# A nanobody against the Otu1 thioesterase of fission yeast

A loop glutamate stood out at the modelled site on Otu1, a putative ubiquitin thioesterase from Schizosaccharomyces pombe: the starting nanobody cradled it in hydrogen bonds from CDR2.

Target sequence: MSSLRLRLKYENQSAVETVEANATVGSFLDLVAAKFSLPRNSIALKFGFPPQDIPLVNSDVPLSTLVSSGQQILVLKNAATSFSTNEPAKPPIPNAATKPTFPPQTEISNPPAVSHQSKNTSQDPPYVSTPIGDIALRVMPDDNSCLFRALSKPLGFSPYELREIVANQVLSNPDIYSTAILGKPSIEYASWIRKETSWGGYIELSILSSHFGVEICSVDVKTGRVDSYNPQPATGQRTYIVYSGIHYDLAALAAVLWDTDVDVVLFDASDVTITPYVQQLASLLKNMHYYTDTASFSIRCTICGTGLVGEKDATAHALATGHTQFGEY

Starting nanobody: DVQLVESGGGLVQPGGSLRLSCAASGFTFSHYDVGWFRQAPGKEREFIGAISGGGSYTYYAVSEKGRFTISRDNSKNTLYLQMNSLRPEDTAVYYCAADFGTSYEFRSPRAYDYWGQGTLVTVSS

Here is the predicted structure of the unmutated complex.
């Protein structure tokens, strides 16, 4: 459980590595050198956005004091041996994102952004411009793992691995995760959440935020409400997911709108300016009708649980799925 | 070491069919999404489709319009691509790839952490 999961990028190669939380900068540098067959003294490591150097001169420093699980580490080959005999790199203090002033007014002045460098017609993701850059929606595949997919980047584990973490926490802590909390025995809940077809919700957000020591903020598109899981996170870091009623997506600070490799998805939890920026994105999404209004549902499919509004929705659902049993929502 | 090895490429006439295989080793295959890409000469890698770790969900590029079918057999650690109604435009090197889940844009090659060496498919009349 005390592990860092990091995405390493070297030129056109990438690798996902899990290192122990007590791994040092030096031991990590050895791993990187072996992984990409690079001379140890030719390597520079950067993380975050804008990319910041990982100081290599203090090789005994625990890596976990410098980077967090889920971060991308850029691996660069220097042309010359590079020790810090020049001006030292900035201290590796895990700081809040830049401290921009809050914009004086939120305006929805942009039509859907359509500017792409490719000849193929593809739409830009929804985004809002802020003093610190573009806060963009990163849309998850339309499947029942969307919560876990949205959290994979900030937490550094695959959807399967996140489901396993939830299941193991439920089984290991039956006094906390009782039948009263789960709605079923802990063994049955653990088996259920391991299935890739099972929806995640607030129980999973609570467990994952606590396990990783990261605040998870869920921003509701329809209402702008922010639900915070683990608001005093041990890592001092926060991530934002966007909830549309039946789907979760990820909010990211996008240095390049169509290049997700350089997204910032973890923010300093003490930075009071980021949440309003994500709420501006939610407001844009609301105007685009990017939500399902679960509060207005009057009926529910009793076979799959889908919320529906009126007879017309029920008929469309039956035609699409073959499900014809409905009850009160 | 993670390995993905494509096979089944070759020469086929237009209108023909071909089944590609990708043998996976060095990781627990069923835990991860896997996908197919192709690269024609002088072009960038193009997404064909992906399939979830358990096989419950499949995704296809719009351009394929039902000609291609992705499947996996987790008991054999193998990913498949069935290609029907092949056209000269399908001539490319075909790659399989594994997404370890720390990237969220599965249609982009950048989302995939491990790649095979590719298998050449030539469709020629």
């Amino acid at each position: 459980m005390s592990s860092l999961r990091l995405r390493l990028k070297y030129e056109n190669q990438s690798a996902v590595e899990t290192v122990e939380a007590n791994a040092t900068v030096g031991s990590f540098l050895d791993l990187v050198a072996a992984k990409f067959s690079l001379p140890r003294n030719s390597i520079a490591l950067k993380f975050g956005f804008p990319p910041q150097d990982i100081p290599l001169v203090n090789s005994d420093v625990p890596l976990s004091t410098l980077v967090s699980s889920g971060q991308q580490i850029l691996v660069l080959k220097n042309a010359a041996t590079s020790f810090s005999t020049n001006e030292p790199a900035k201290p590796p203090i895990p700081n809040a994102a830049t401290k921009p002033t809050f914009p004086p007014q939120t305006e929805i002045s942009n039509p859907p952004a359509v500017s792409h460098q490719s000849k193929n017609t593809s739409q830009d993701p929804p985004y809002v411009s802020t003093p610190i850059g573009d806060i963009a929606l990163r849309v998850m595949p339309d499947d029942n793992s969307c919560l876990f997919r949205a959290l994979s980047k900030p937490l550094g584990f695959s959807p399967y691995e996140l489901r396993e973490i939830v299941a193991n926490q439920v089984l290991s802590n039956p006094d906390i995760y009782s039948t009263a909390i789960l709605g079923k025995p802990s063994i049955e809940y653990a088996s259920w959440i391991r299935k890739e077809t099972s929806w995640g919700g607030y129980i999973e957000l609570s467990i994952l935020s606590s396990h990783f020591g990261v605040e998870i903020c869920s921003v509701d598109v329809k209402t702008g409400r922010v639900d915070s899981y683990n608001p005093q996170p041990a890592t001092g870091q926060r991530t934002y997911i966007v909830y549309s009623g039946i789907h979760y997506d990820l909010a990211a600070l996008a240095a390049v709108l169509w290049d997700t490799d350089v997204d910032v998805v973890l923010f300093d939890a003490s930075d009071v300016t980021i949440t309003p920026y994500v709420q501006q994105l939610a407001s844009l999404l609301k105007n685009m009708h990017y939500y399902t209004d679960t509060a207005s549902f009057s009926i529910r499919c009793t076979i799959c649980g889908t919320g529906l509004v009126g007879e017309k929705d029920a008929t469309a659902h039956a035609l699409a799925t073959g499900h014809t049993q409905f009850g009160e929502y | 070491d993670v390995q993905l090895v494509e096979s089944g490429g070759g020469l086929v006439q237009p209108g023909g069919s071909l089944r590609l295989s990708c043998a996976a080793s060095g990781f627990t295959f069923s835990h991860y999404d896997v996908g197919w890409f192709r690269q024609a000469p002088g072009k960038e890698r193009e997404f064909i489709g992906a399939i979830s770790g358990g096989g419950s969900y499949t995704y296809y590029a719009v351009s394929e319009k039902g000609r291609f079918t992705i499947s996996r057999d987790n008991s054999k650690n193998t990913l498949y691509l069935q290609m029907n109604s092949l056209r000269p435009e399908d001539t490319a090197v075909y790659y399989c790839a594994a997404d370890f889940g720390t990237s969220y844009e599965f249609r982009s090659p950048r989302a995939y952490d491990y790649w095979g060496q590719g298998t050449l498919v030539t469709v020629s009349s």

All structures and effects on binding here were computed, not measured, with each outcome resting on how a predicted interface was judged. Numbering is sequential along each chain and follows no antibody scheme.

The glutamate was target E196. Elsewhere, binder D33 formed a salt bridge with target R149, and CDR3 reached across target P141, G156 and T260. Every substitution was made in the binder, on the best design so far.

## 1. Positions 104 and 112

The first trial combined Y to H at position 104 with Y to E at position 112. Y104 had rested against target R138, M140, K153, L250 and T260 and hydrogen-bonded to D263; Y112 had no lasting target contact. Predicted affinity fell sharply, and the starting design was kept.

H104 held the bond to target D263 but lost M140, while binder Y59 lost its bond to target D143 as the pose shifted. E112 formed a salt bridge with target R40. The smaller, more polar histidine may have filled the site poorly, although neither substitution was tested alone.

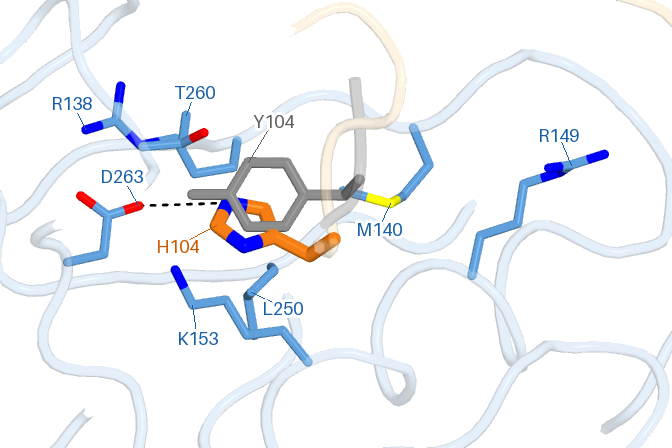
Y to H at position 104, with the old side chain gray, the new one orange, and target residues including M140, L250 and D263 blue. In every panel, a dashed line is a polar contact in that particular model; some don't hold up in repeat predictions, and the text doesn't count them.

## 2. Positions 98 and 100

A to K at position 98 came with F to Y at position 100. A98 had made no steady target contact, and F100 had only grazed target S158. Predicted affinity was essentially unchanged, so neither was retained.

Neither new residue engaged the target consistently, which probably explained the indifference.

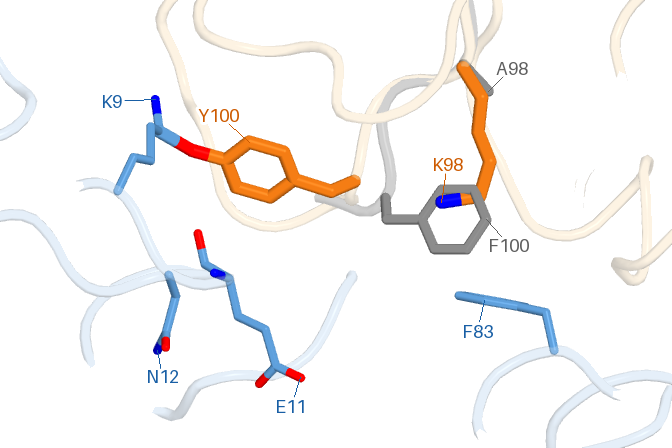
F to Y at position 100 and A to K at position 98, with the old binder overlaid on the new pose and target K9, E11, N12 and F83 drawn.

## 3. Positions 98 and 102

A to K at position 98 was next paired with T to V at position 102, where threonine had touched target G156. The pair was computed to be neutral and was dropped.

V102 contacted target S152, G156 and F157, while K98 remained unengaged. Binder Y32 left target S158, perhaps offsetting any gain.

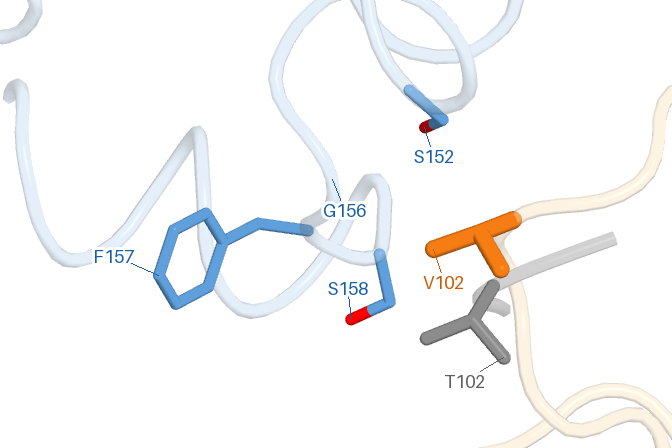
T to V at position 102 beside target S152, G156 and F157, with the old binder overlaid on the new pose.

## 4. Positions 102 and 106

The substitutions were T to I at position 102 and F to Y at position 106, whose old residues had lain against target G156 and P141, respectively. Together they were predicted to strengthen binding slightly, giving a new best design so far.

Both kept the same partners, so the contacts did not explain the small gain.

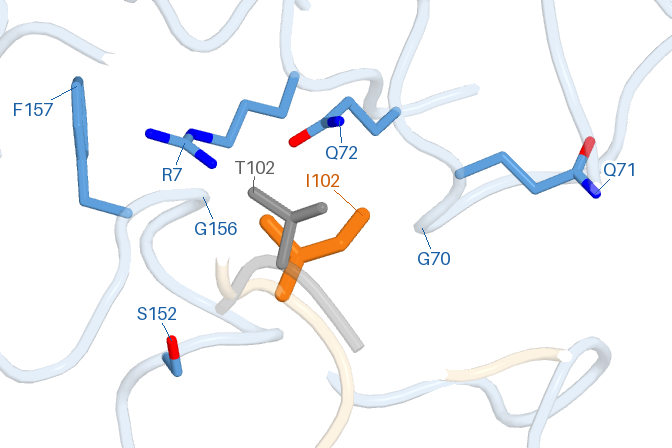
T to I at position 102 with target S152, G156 and F157, the old binder superimposed on the new pose.

## 5. Positions 98, 102 and 106

A to K at position 98 accompanied two reversions, I to T at position 102 and Y to F at position 106. I102 had touched target G156, and Y106 target P141. Predicted affinity held about level, and the trial 4 design stayed.

T102 met target G156 and F157, and F106 still covered P141, suggesting that either aromatic ring suited the proline.

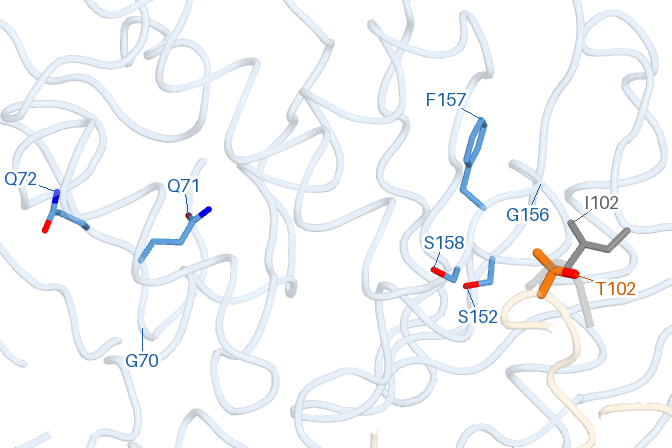
I to T at position 102, shown with target S152, G156, F157 and S158.

## 6. Positions 50, 102 and 106

A to T at position 50 joined I to T at position 102 and Y to F at position 106. A50 had lacked a steady partner; the other two had contacted target G156 and P141. The combination was predicted to impair binding and was discarded.

T50 made no lasting target contact, T102 switched to target N12, and F106 stayed on P141. Since trial 5 tolerated the same reversions, the branched threonine at 50 was the likelier cause, possibly through crowding within the nanobody.

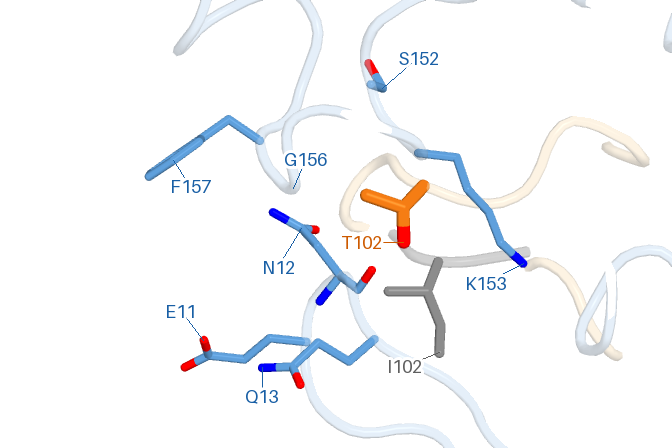
I to T at position 102, with target residues including N12, G156 and F157.

## 7. Position 102

I to V at position 102 shortened the side chain resting on target G156. Predicted affinity hardly moved, and isoleucine remained.

Valine touched target G156 and F157, so the extra carbon apparently mattered little.

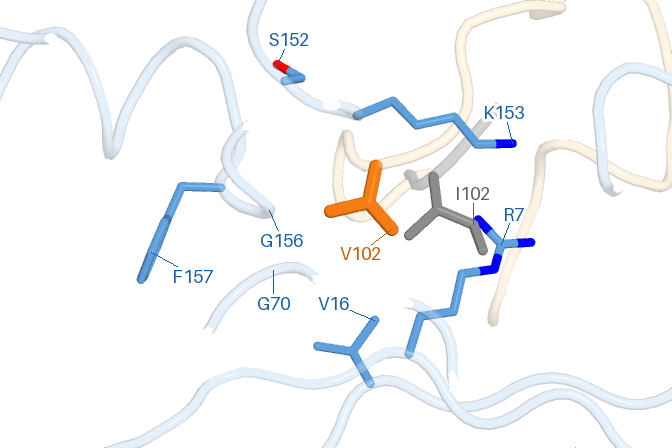
I to V at position 102, alongside target S152, K153, G156 and F157.

## 8. Positions 53 and 106

This trial made G to Y at position 53 and Y to F at position 106. The G53 backbone had hydrogen-bonded to target E196, and Y106 had covered target P141. Predicted affinity rose, and this became the best design so far.

Y53 lay against target P159, Y160 and E196 and hydrogen-bonded to R163, whereas F106 simply kept P141. An aromatic ring covering surface that glycine could not reach was the probable source of the gain, though it was not introduced alone.

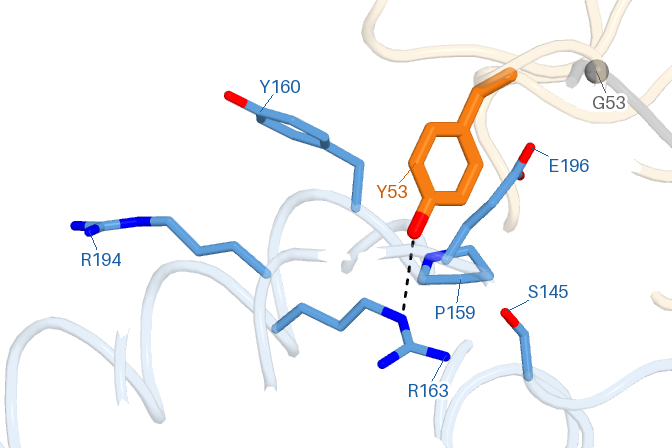
G to Y at position 53, with target P159, Y160, R163 and E196.

## 9. Position 106

F to W at position 106 enlarged the ring on target P141. The substitution was computed to be about neutral, leaving phenylalanine in place.

W106 also reached target R149, but binder Y59 stopped packing against target D143 amid other shifts. Gains and losses may have cancelled.

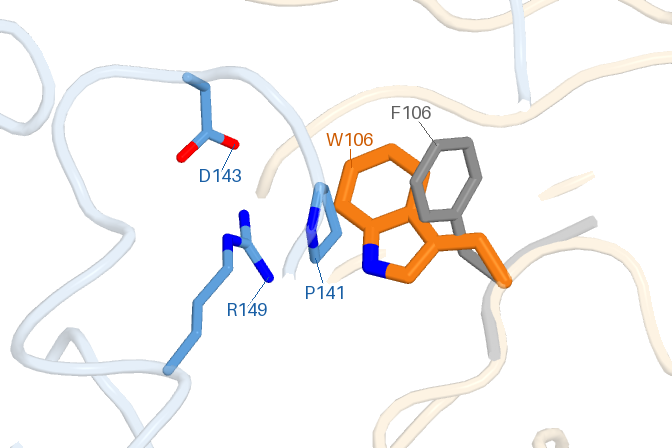
F to W at position 106, beside target P141, D143 and R149.

## 10. Positions 53, 102 and 103

Y to G at position 53 was combined with I to T at position 102 and S to L at position 103. Y53 had engaged target P159, Y160, R163 and E196; I102 had touched target V16 in this pose, and S103 had brushed target R7 and T260. The set was predicted to weaken binding greatly and was rejected.

G53 offered only a backbone hydrogen bond to target Y160. T102 met target S152, K153 and G156, and L103 met R7. Losing the tyrosine was a plausible cause, consistent with trial 8, but leucine could have contributed.

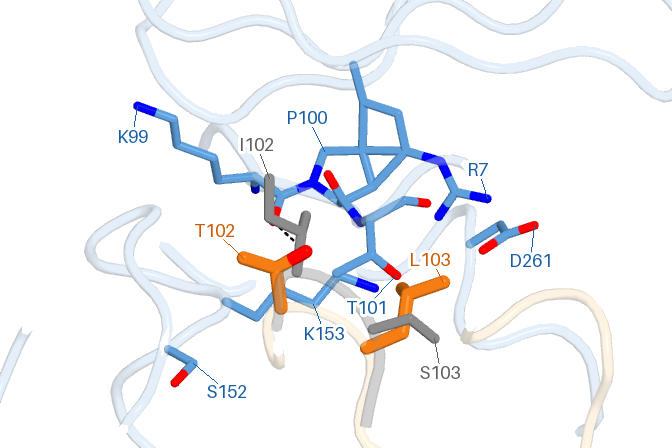
I to T at position 102 and S to L at position 103, with target residues including R7, S152 and K153.

## 11. Positions 54, 62 and 100

G to E at position 54 came with V to D at position 62 and F to R at position 100. The G54 backbone had bonded to target E196, framework V62 had no steady partner, and F100 had skimmed target R5, V16 and S158. Predicted affinity rose slightly, and all three were carried forward.

E54 kept the backbone bond, leaned on target E196 and hydrogen-bonded to its main chain. D62 stayed unengaged, and R100 only grazed target S158. The added contacts may have outweighed repulsion between the neighboring glutamates, but the trial could not apportion credit.

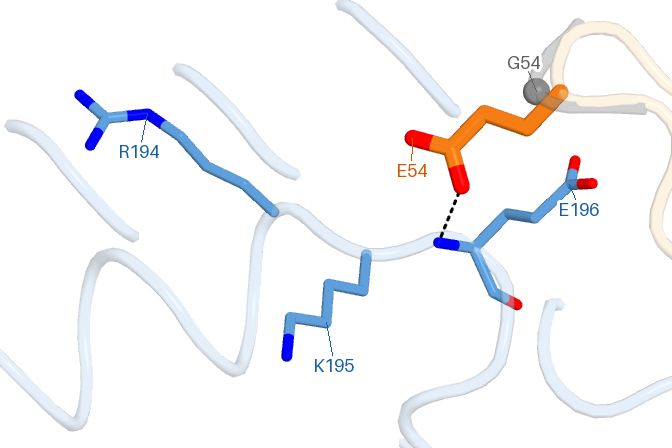
G to E at position 54, with target R194, K195 and E196.

## 12. Positions 64, 98 and 102

The substitutions were E to V at position 64, A to K at position 98 and I to T at position 102. Only I102 had steadily touched the target, at G156 and F157. Predicted affinity stayed much the same, and none was adopted.

T102 kept those partners and added target S152, while V64 and K98 found none. Position 102 again seemed tolerant.

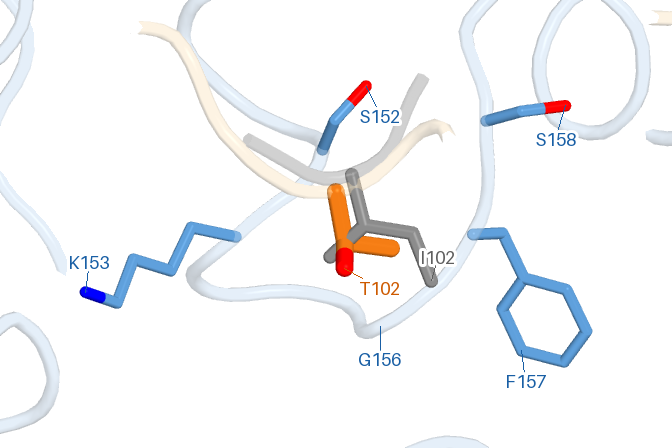
I to T at position 102, drawn with target S152, G156 and F157.

## 13. Position 57

Y to Q at position 57 replaced a ring that had spanned target D143, N144, E196 and T197 and hydrogen-bonded to N144. This was computed to be unfavorable, so tyrosine stayed.

Q57 retained only target D143. Flexible glutamine apparently could not replace the broad ring or its well-placed hydroxyl.

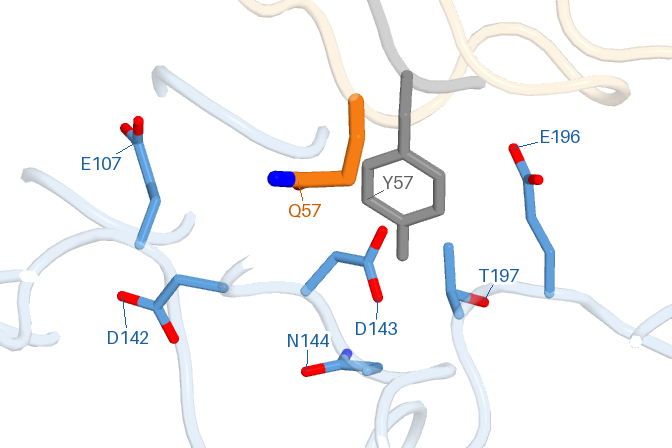
Y to Q at position 57, with target D143, N144, E196 and T197.

## 14. Position 54

E to N at position 54 exchanged the acid that had lain against and bonded to target E196 for a shorter, neutral amide. Predicted affinity fell, and glutamate was kept.

N54 still touched target E196 and bonded through its own backbone, but lost the bond to the target's main chain. Binder G55 and Y57 also lost hydrogen bonds, to target E196 and N144. That network seemingly mattered more than relief of charge repulsion.

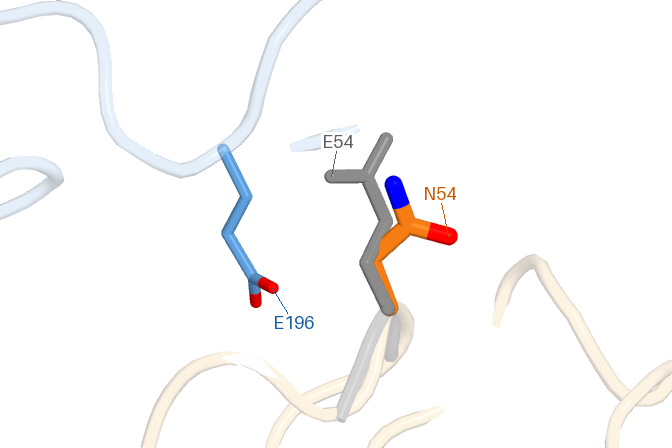
E to N at position 54 beside target E196, with the old binder overlaid on the new pose.

## The final design and what the predictions favored

The best design overall came from trial 11: DVQLVESGGGLVQPGGSLRLSCAASGFTFSHYDVGWFRQAPGKEREFIGAISYEGSYTYYADSEKGRFTISRDNSKNTLYLQMNSLRPEDTAVYYCAADRGISYEFRSPRAYDYWGQGTLVTVSS

It differed from the start at Y53, E54, D62, R100 and I102. Together these were predicted to improve binding greatly, and the interface was modelled with confidence.

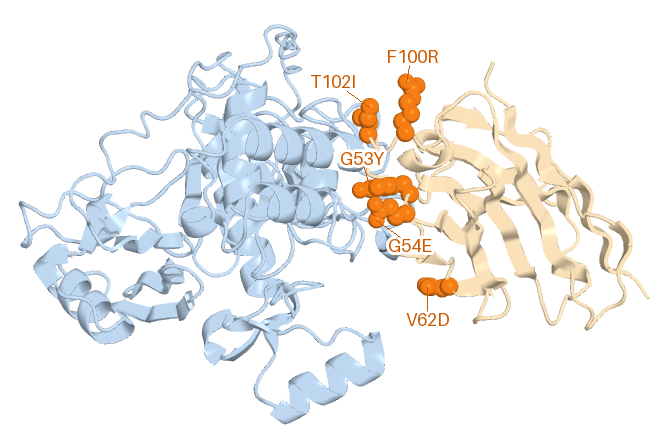
The whole final complex, with the target pale blue, the binder pale orange and side chains that differ from the start as orange spheres.

The predictions favored a CDR2 wrapped around target E196, with hydrogen bonds from binder S52, G55 and S56. They preferred tyrosine at 53 against target Y160, glutamate over asparagine at 54, and tyrosine at 57 across target D143 and N144. Salt bridges from binder D33 to target R149 and binder R110 to target D259 persisted but were never varied.

In CDR3, the predictions accepted any tested aromatic at 106 over target P141 and any beta-branched residue at 102 near target G156. Lysine at 98 brought no evident benefit. They argued against replacing Y57 with glutamine and, on evidence from combined substitutions, against threonine at 50 or shrinking the tyrosines at 53 and 104.